Mutations in a nanobody against a NusG-like domain

The target is a NusG-like N-terminal domain-containing protein from Alphaproteobacteria.

Target sequence: MVVSSDTSKWYVVHCHSGFEKKVADAIMDEAKKVELEDFINEVSVPTQAVVEVRRGVRVNSEKKFFPGYVLVKMVMNDDTWHLVRDIPKVSNF

Starting nanobody binder, numbered sequentially along the chain: QVQLQESGGGLVQAGGSLRLSCAASGSSLSLYIVGWYRQAPGKEREFVAGIIPGDITNYADSVKGRFTISRDNDTVYLQMNSLKPEDTAVYYCAAADPGLMGRGRGFAYWGQGTQVTVSS

The predicted pose of the binder on its target:
């Protein structure tokens, strides 16, 4: 059995607190610009969104589950690594 | 399909400790966002603790310093120390793929719960 090992996995990106959405957007925008969309699949800012429907009342609040962290589903290689590392406000990857 | 099973609940006196475990059948929890929630009778289910890939953790203010979430291979634990009567609740383990958490989709998988009762 020959296993192709080029699969996407979730990686943790540490960034300046308060910049999670900006970093997430920048990762995807830059991936599009340099044509790495096939290797950088998703970004996620884990939030504790309390969306409850109680007798017709919807309560919406957004609280970051993990301030300062962005999750990225991507194939790890030199190009994707550098793309993420070079995004403004990324502290560690 | 992931099915979660909590264990470790029980009756304990105030000030005591319990360790809850959450294990998955048919899959590993190592790549999931995993959370512990609790629900006391007549109250809303509330967040207790969470862990993401890379073992980054977060806690509700009411349990900080007393509870520790951790992961060992495929099992997620909640160590509960200095228990108080107000910690009495059914504790639920929940899991989600990181992508599902991005837009408030919530956790995809929930256990049946384990009862924790703290007597005064």
């Amino acid at each position: 059995m020959v296993v192709s090992s080029d699969t996407s996995k979730w990686y943790v990106v540490h960034c300046h607190s308060g910049f999670e959405k900006k970093v997430a957007d920048a990762i995807m925008d830059e991936a599009k610009k340099v044509e790495l969309e096939d290797f950088i699949n998703e970004v996620s800012v884990p939030t504790q969104a309390v969306v409850e429907v109680r007798r017709g009342v919807r309560v919406n609040s957004e609280k970051k589950f993990f301030p300062g962290y962005v999750l990225v589903k991507m194939v790890m290689n030199d190009d994707t690594w550098h793309l993420v590392r070079d995004i403004p406000k990324v502290s560690n990857f | 399909q992931v099915q979660l099973q909590e264990s470790g609940g029980g009756l304990v006196q105030a000030g005591g400790s319990l360790r809850l475990s959450c294990a998955a059948s048919g899959s590993s929890l190592s790549l999931y966002i995993v959370g512990w929630y609790r629900q006391a009778p007549g109250k809303e289910r509330e967040f207790v603790a969470g862990i993401i890939p890379g073992d980054i953790t977060n806690y509700a203010d009411s349990v900080k310093g007393r509870f520790t979430i951790s992961r060992d291979n495929d099992t997620v634990y909640l160590q509960m120390n200095s228990l108080k009567p107000e910690d009495t609740a059914v504790y639920y383990c929940a899991a989600a793929d990181p992508g599902l958490m991005g837009r408030g989709r919530g956790f995809a998988y929930w256990g049946q719960g384990t009862q924790v009762t703290v007597s005064s």

All structures and effects on binding described here are computed by a predictive model rather than measured.

Should the binder carry I33E and N58Q, its affinity for the target is predicted to fall sharply. In the parent, the best design so far, I33 of CDR1 lies against target P46 and F65, while N58 of CDR2 hydrogen-bonds to the backbone of target F65 and rests on F66. The mutant cannot be placed reliably on the target, so its new contacts are unknown. Burying a carboxylate between proline and phenylalanine would plausibly be costly, but this pair alone cannot assign the blame. The starting design remains the parent.

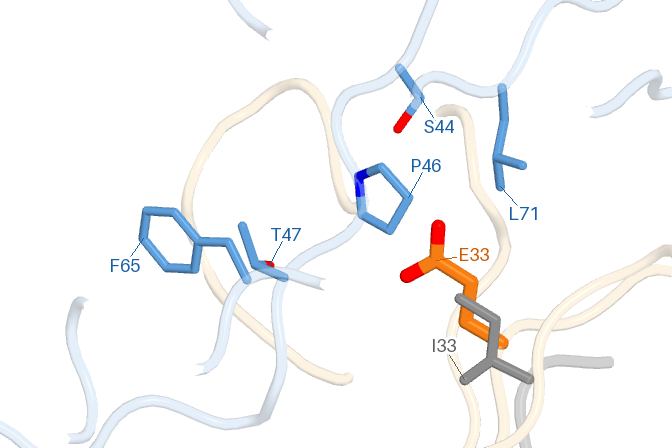
Binder mutation I33E near target P46, F65 and L71, with the old side chain in gray, the new one in orange and target residues in blue. In every panel, a dashed line is a polar contact in that particular model; the discussion ignores those that don't recur across predictions.

The predicted effect of P98E with G99L, both in CDR3, is strongly negative. In the parent, P98 sits against target W10 and L71 and makes a backbone hydrogen bond to target S44, while G99 only grazes target W10 and E42. The mutant has no dependable binding geometry. Glutamate brings charge to a nonpolar patch near an acidic residue, and leucine adds bulk where there was no side chain, so either could be responsible. Both are discarded.

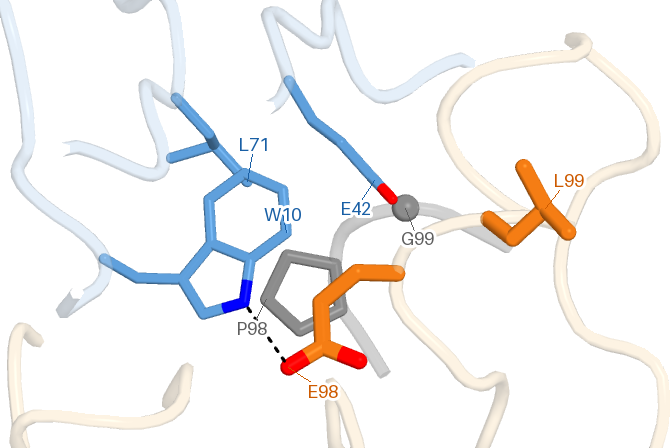
Binder mutations P98E and G99L with target W10, E42 and L71.

Against the target, the T57D mutant is predicted to perform on par with the parent. Threonine and aspartate at this CDR2 position both merely brush target F66. A side chain so peripheral can probably stay in water, where a charge costs little and gains little. The parent is retained.

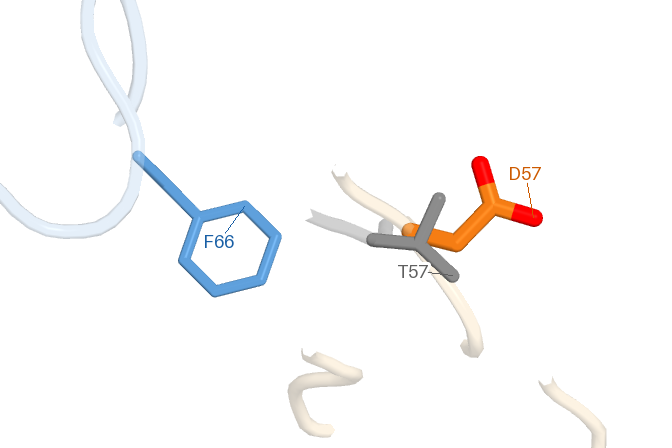
Binder mutation T57D beside target F66.

For P98I with G102N, the model predicts impaired binding. The first mutation replaces the proline that meets target W10, L71 and S44, and the second replaces a CDR3 glycine in slight contact with target S44 and V45. No reliable complex emerges. Isoleucine preserves nonpolar character, but proline restrains a backbone and glycine permits unusual turns, so a change in loop shape is a reasonable suspicion. Neither mutation is kept.

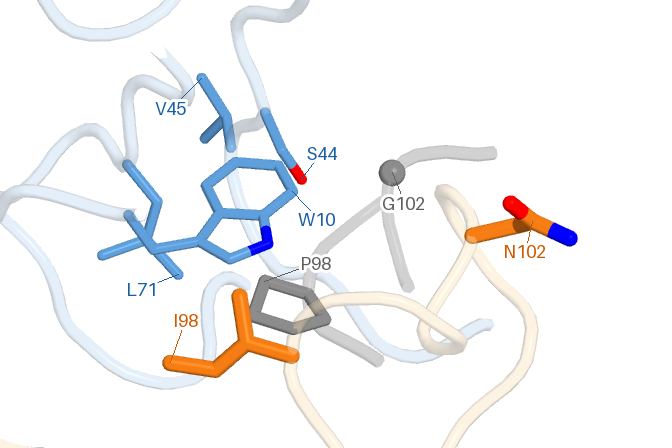
Binder mutations P98I and G102N with target W10, S44, V45 and L71.

Binding after P53L is expected to match that of the parent. The CDR2 proline scarcely reaches target V12, whereas leucine settles against both V12 and W10. Elsewhere, binder I33 gains contact with target F66, and binder I52 with target L71. Nonpolar bulk evidently fits here, yet the added contacts bring no clear predicted benefit, and the mutation is set aside.

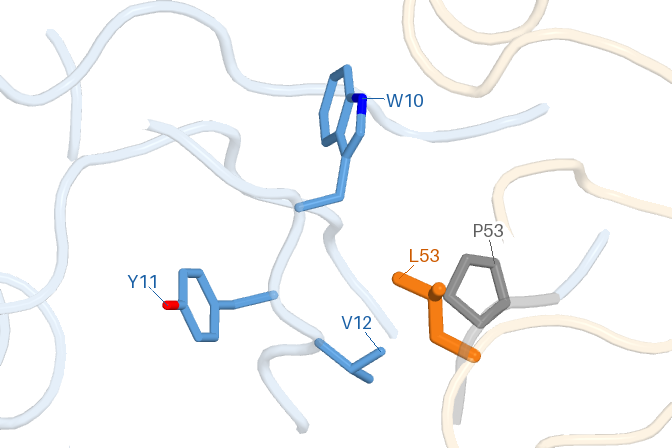
Binder mutation P53L with target W10, Y11 and V12.

If the binder carries I56M, its predicted affinity holds steady. In CDR2, I56 lies against target F66 and Y69. Methionine keeps Y69 but exchanges F66 for target V12, and binder P98 loses touch with target L71. The longer, flexible chain seems to redistribute nonpolar contact without improving it, and the parent stands.

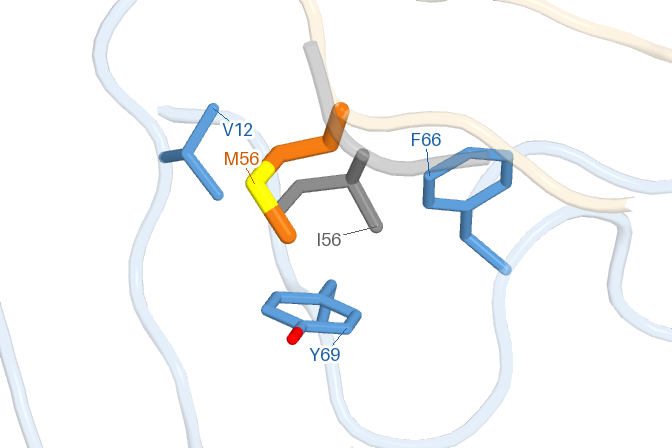
Binder mutation I56M with target V12, F66 and Y69.

The computed effect of F107W on binding is neutral. This CDR3 residue rests against target F65 as either phenylalanine or tryptophan. The larger ring finds no new partner, which suggests that phenylalanine already supplies the useful aromatic surface. F107 stays.

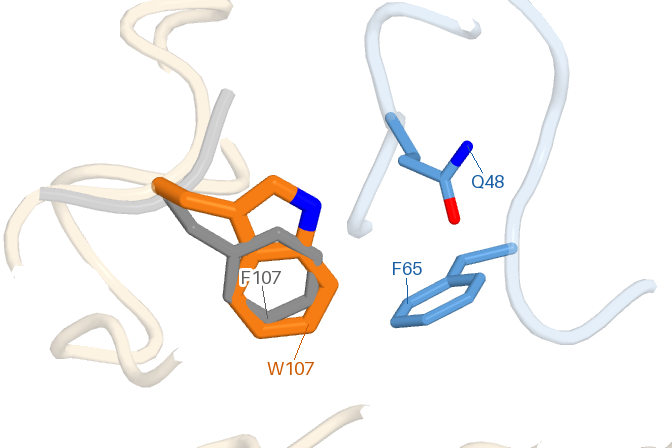
Binder mutation F107W with target Q48 and F65, the old binder overlaid on the new pose.

The D97I mutant is predicted to perform worse against the target than the parent. D97, in CDR3, has only a marginal contact with target W10, and with isoleucine there the model finds no convincing placement for the binder. So slight a contact does not explain the loss. The aspartate may support the loop's conformation or simply suit a water-exposed position, and it is retained.

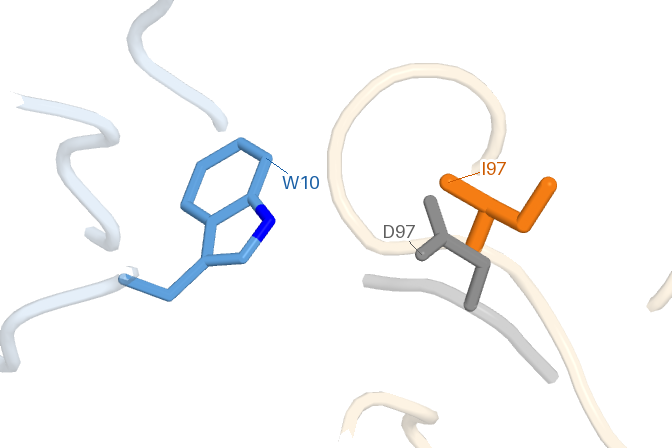
Binder mutation D97I beside target W10.

Modelling I52F together with P98I gives impaired binding. In the parent, I52 of CDR2 leans on target F66, and P98 meets target W10, L71 and S44. The mutant's placement is too uncertain to reveal new contacts. P98I has now appeared in two weakened mutants, which casts suspicion on the loss of proline and leaves the effect of a ring at position 52 unresolved. The pair is dropped.

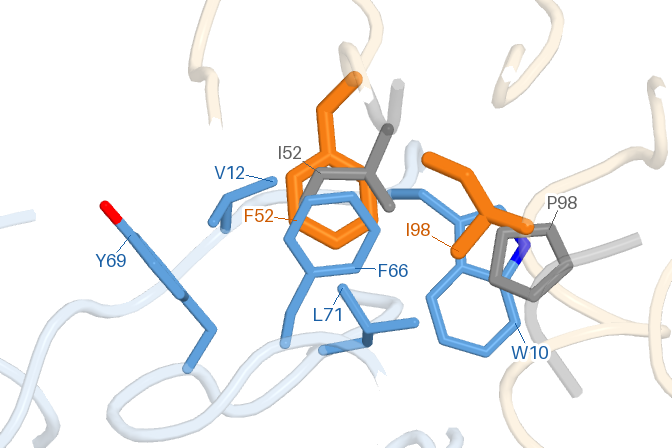
Binder mutations I52F and P98I with target W10, V12, F66, Y69 and L71.

Predicted binding after N58Q alone is on par with that of the parent. Glutamine, an amide like asparagine, preserves both the hydrogen bond to the backbone of target F65 and the contact with F66. This tolerance suggests that the earlier large loss came from I33E, whether by itself or in combination. The starting design is still the parent.

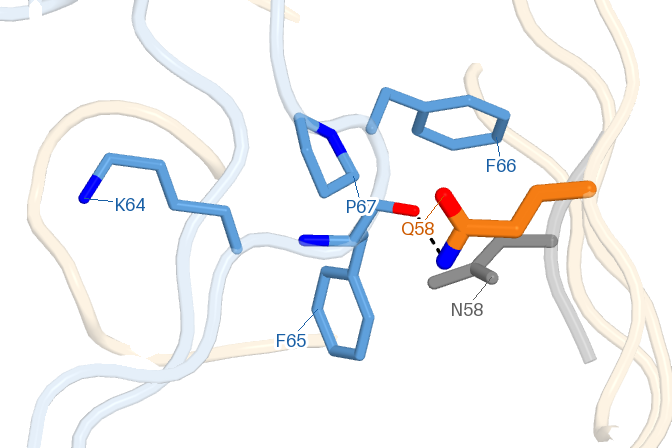
Binder mutation N58Q with target K64, F65, F66 and P67.

Should the binder carry I51V, its affinity is expected to stay about the same. Both residues at this CDR2 position make only glancing contact with target F66, so removing one carbon probably leaves the interface undisturbed. The mutation is not adopted.

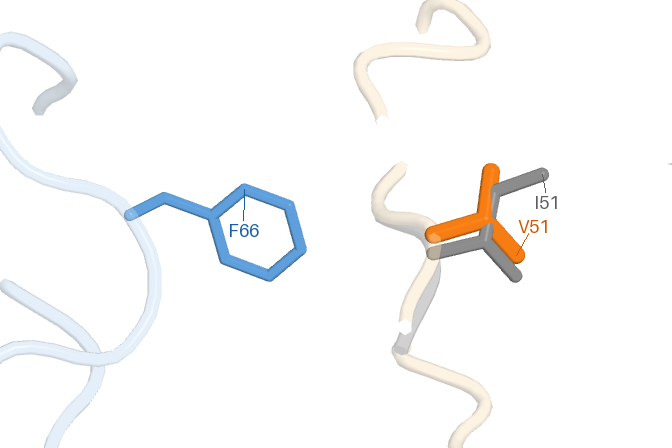
Binder mutation I51V beside target F66.

The predicted effect of P53F on binding is positive. Where proline hardly reached target V12, phenylalanine lies against both V12 and W10. Binder I33 gains target F66 and binder I56 gains V12, although binder P98 loses target L71. Leucine reached the same residues from position 53 without benefit, so the advantage probably lies in the broad, flat ring, a natural partner for tryptophan. This mutant becomes the parent.

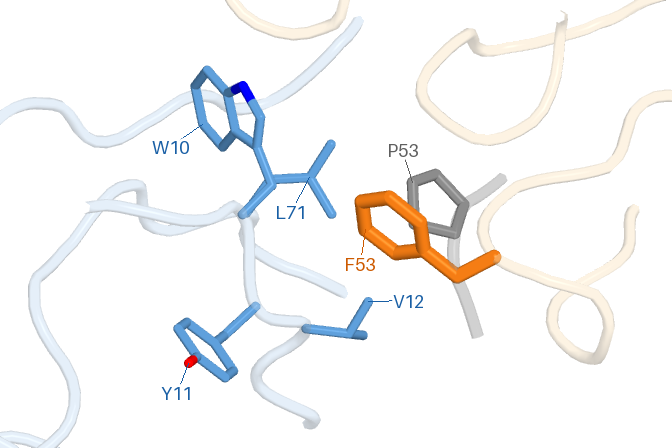
Binder mutation P53F with target W10, Y11, V12 and L71.

Against the target, the mutant combining I56Y and R103N is predicted to perform worse than the new parent. I56 touches target V12, F66 and Y69, and tyrosine keeps V12 and Y69 but gives up F66, as does binder I33. In CDR3, R103 forms a salt bridge with target E42, while the shorter, uncharged asparagine has no lasting contact. Loss of the charge pair, poorer fit around F66 or both could account for the decline. Neither mutation is carried forward.

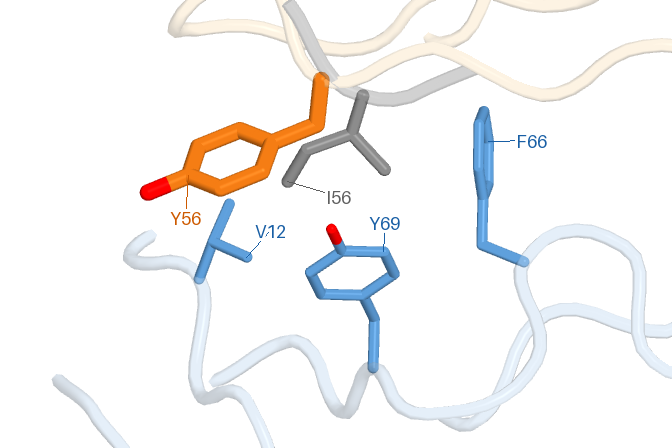
Binder mutation I56Y with target V12, F66 and Y69.

For N58D with G102P, the model output is impaired binding. Aspartate 58 still rests on target F66, but its hydrogen bond moves from the backbone of F65 to that of F66, perhaps because a carboxylate cannot donate a hydrogen bond as an amide can. G102 makes a backbone hydrogen bond to target S44 in this parent, and proline, which lacks a backbone NH, only presses against that serine. Binder I33 also trades target P46 and F66 for L71. The interface appears to shift, though the two mutations cannot be judged separately, and both are discarded.

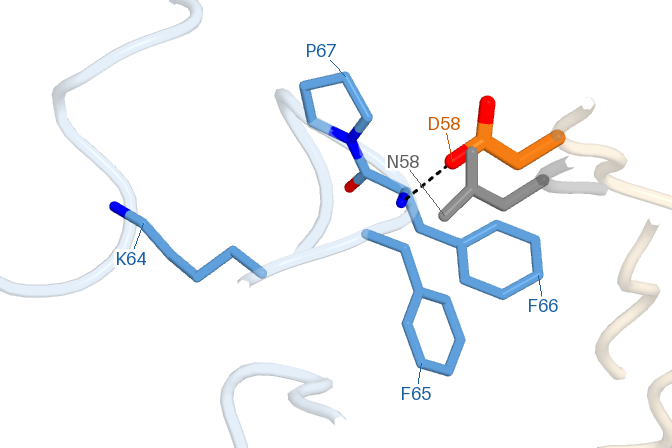
Binder mutation N58D with target K64, F65, F66 and P67.

Binding after I52Y is predicted to be far better than that of the parent. Isoleucine contacts target F66 and L71, and tyrosine keeps both while extending to V12. In CDR3, binder M101 also gains a backbone-to-backbone hydrogen bond with target T47. The ring likely fills the nonpolar patch more completely and may help seat the neighbouring loop. No hydrogen bond from its hydroxyl to the target is evident, and I52F was tested only alongside P98I, so the hydroxyl's value is unknown. I52Y joins P53F in the parent.

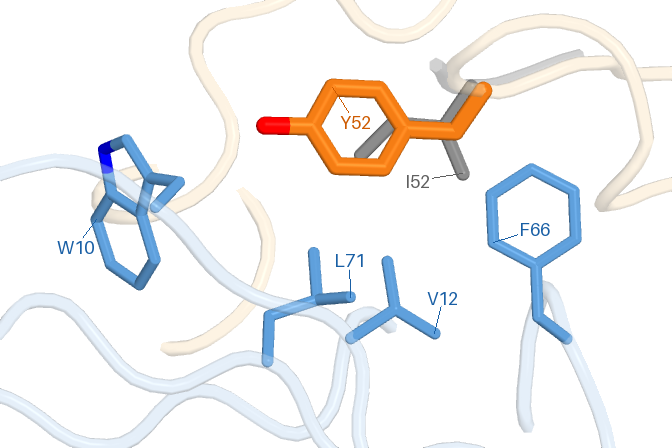
Binder mutation I52Y with target W10, V12, F66 and L71.

If the binder carries I56V and A96G, its predicted affinity rises. Valine touches the same target residues as isoleucine, namely V12, F66 and Y69, and position 96 in CDR3 has no persistent target contact as alanine or glycine. The contacts therefore do not explain the gain. A smaller residue might fit better beside the new rings, or glycine might let CDR3 relax, but neither can be credited alone. Both are kept.

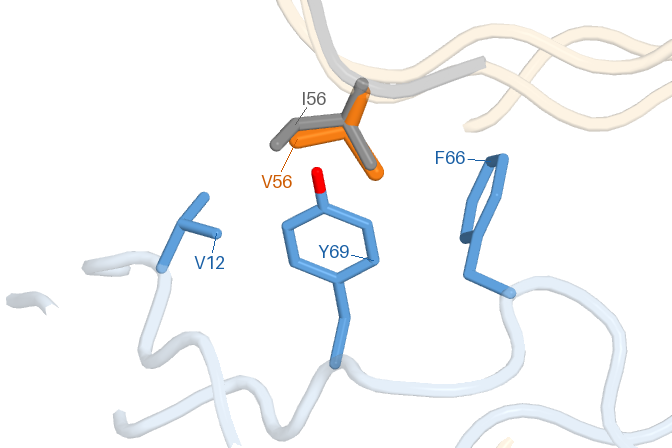
Binder mutation I56V with target V12, F66 and Y69.

The best design carries I52Y, P53F, I56V and A96G. It is predicted to bind far better than the starting nanobody, with a confidently modelled interface.

Final binder sequence: QVQLQESGGGLVQAGGSLRLSCAASGSSLSLYIVGWYRQAPGKEREFVAGIYFGDVTNYADSVKGRFTISRDNDTVYLQMNSLKPEDTAVYYCAAGDPGLMGRGRGFAYWGQGTQVTVSS

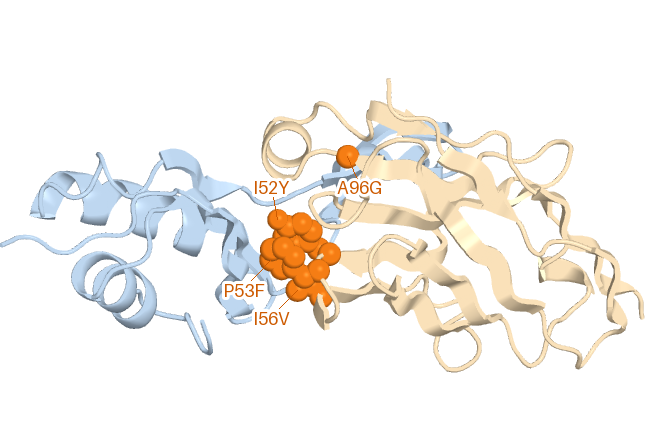
The final complex, with the target in pale blue, the binder in pale orange and side chains that differ from the start as orange spheres.

The predictions favor a binder that covers the target's nonpolar surface at W10, V12, F65, F66, Y69 and L71. The clearest gains come from aromatic rings in CDR2, with Y52 against target V12, F66 and L71 and F53 against W10 and V12, accompanied by a compact nonpolar residue at 56. Binder I33, F47, M101 and F107 surround target F65, and enlarging F107 adds nothing evident.

Polar contacts complete the modelled interface. An amide at binder position 58 bonds to the backbone of target F65, while the backbones of binder P98 and G102 meet target S44 and that of M101 meets T47. Binder R103 pairs with target E42, and in the framework Y37 hydrogen-bonds to target Q48 and E44 pairs with target R58, although these framework residues were never varied. The predictions argue against isoleucine in place of D97 and, on the weaker evidence of paired mutations, against acidic residues at 33, 58 or 98, tyrosine at 56, and replacing P98, G99, G102 or R103.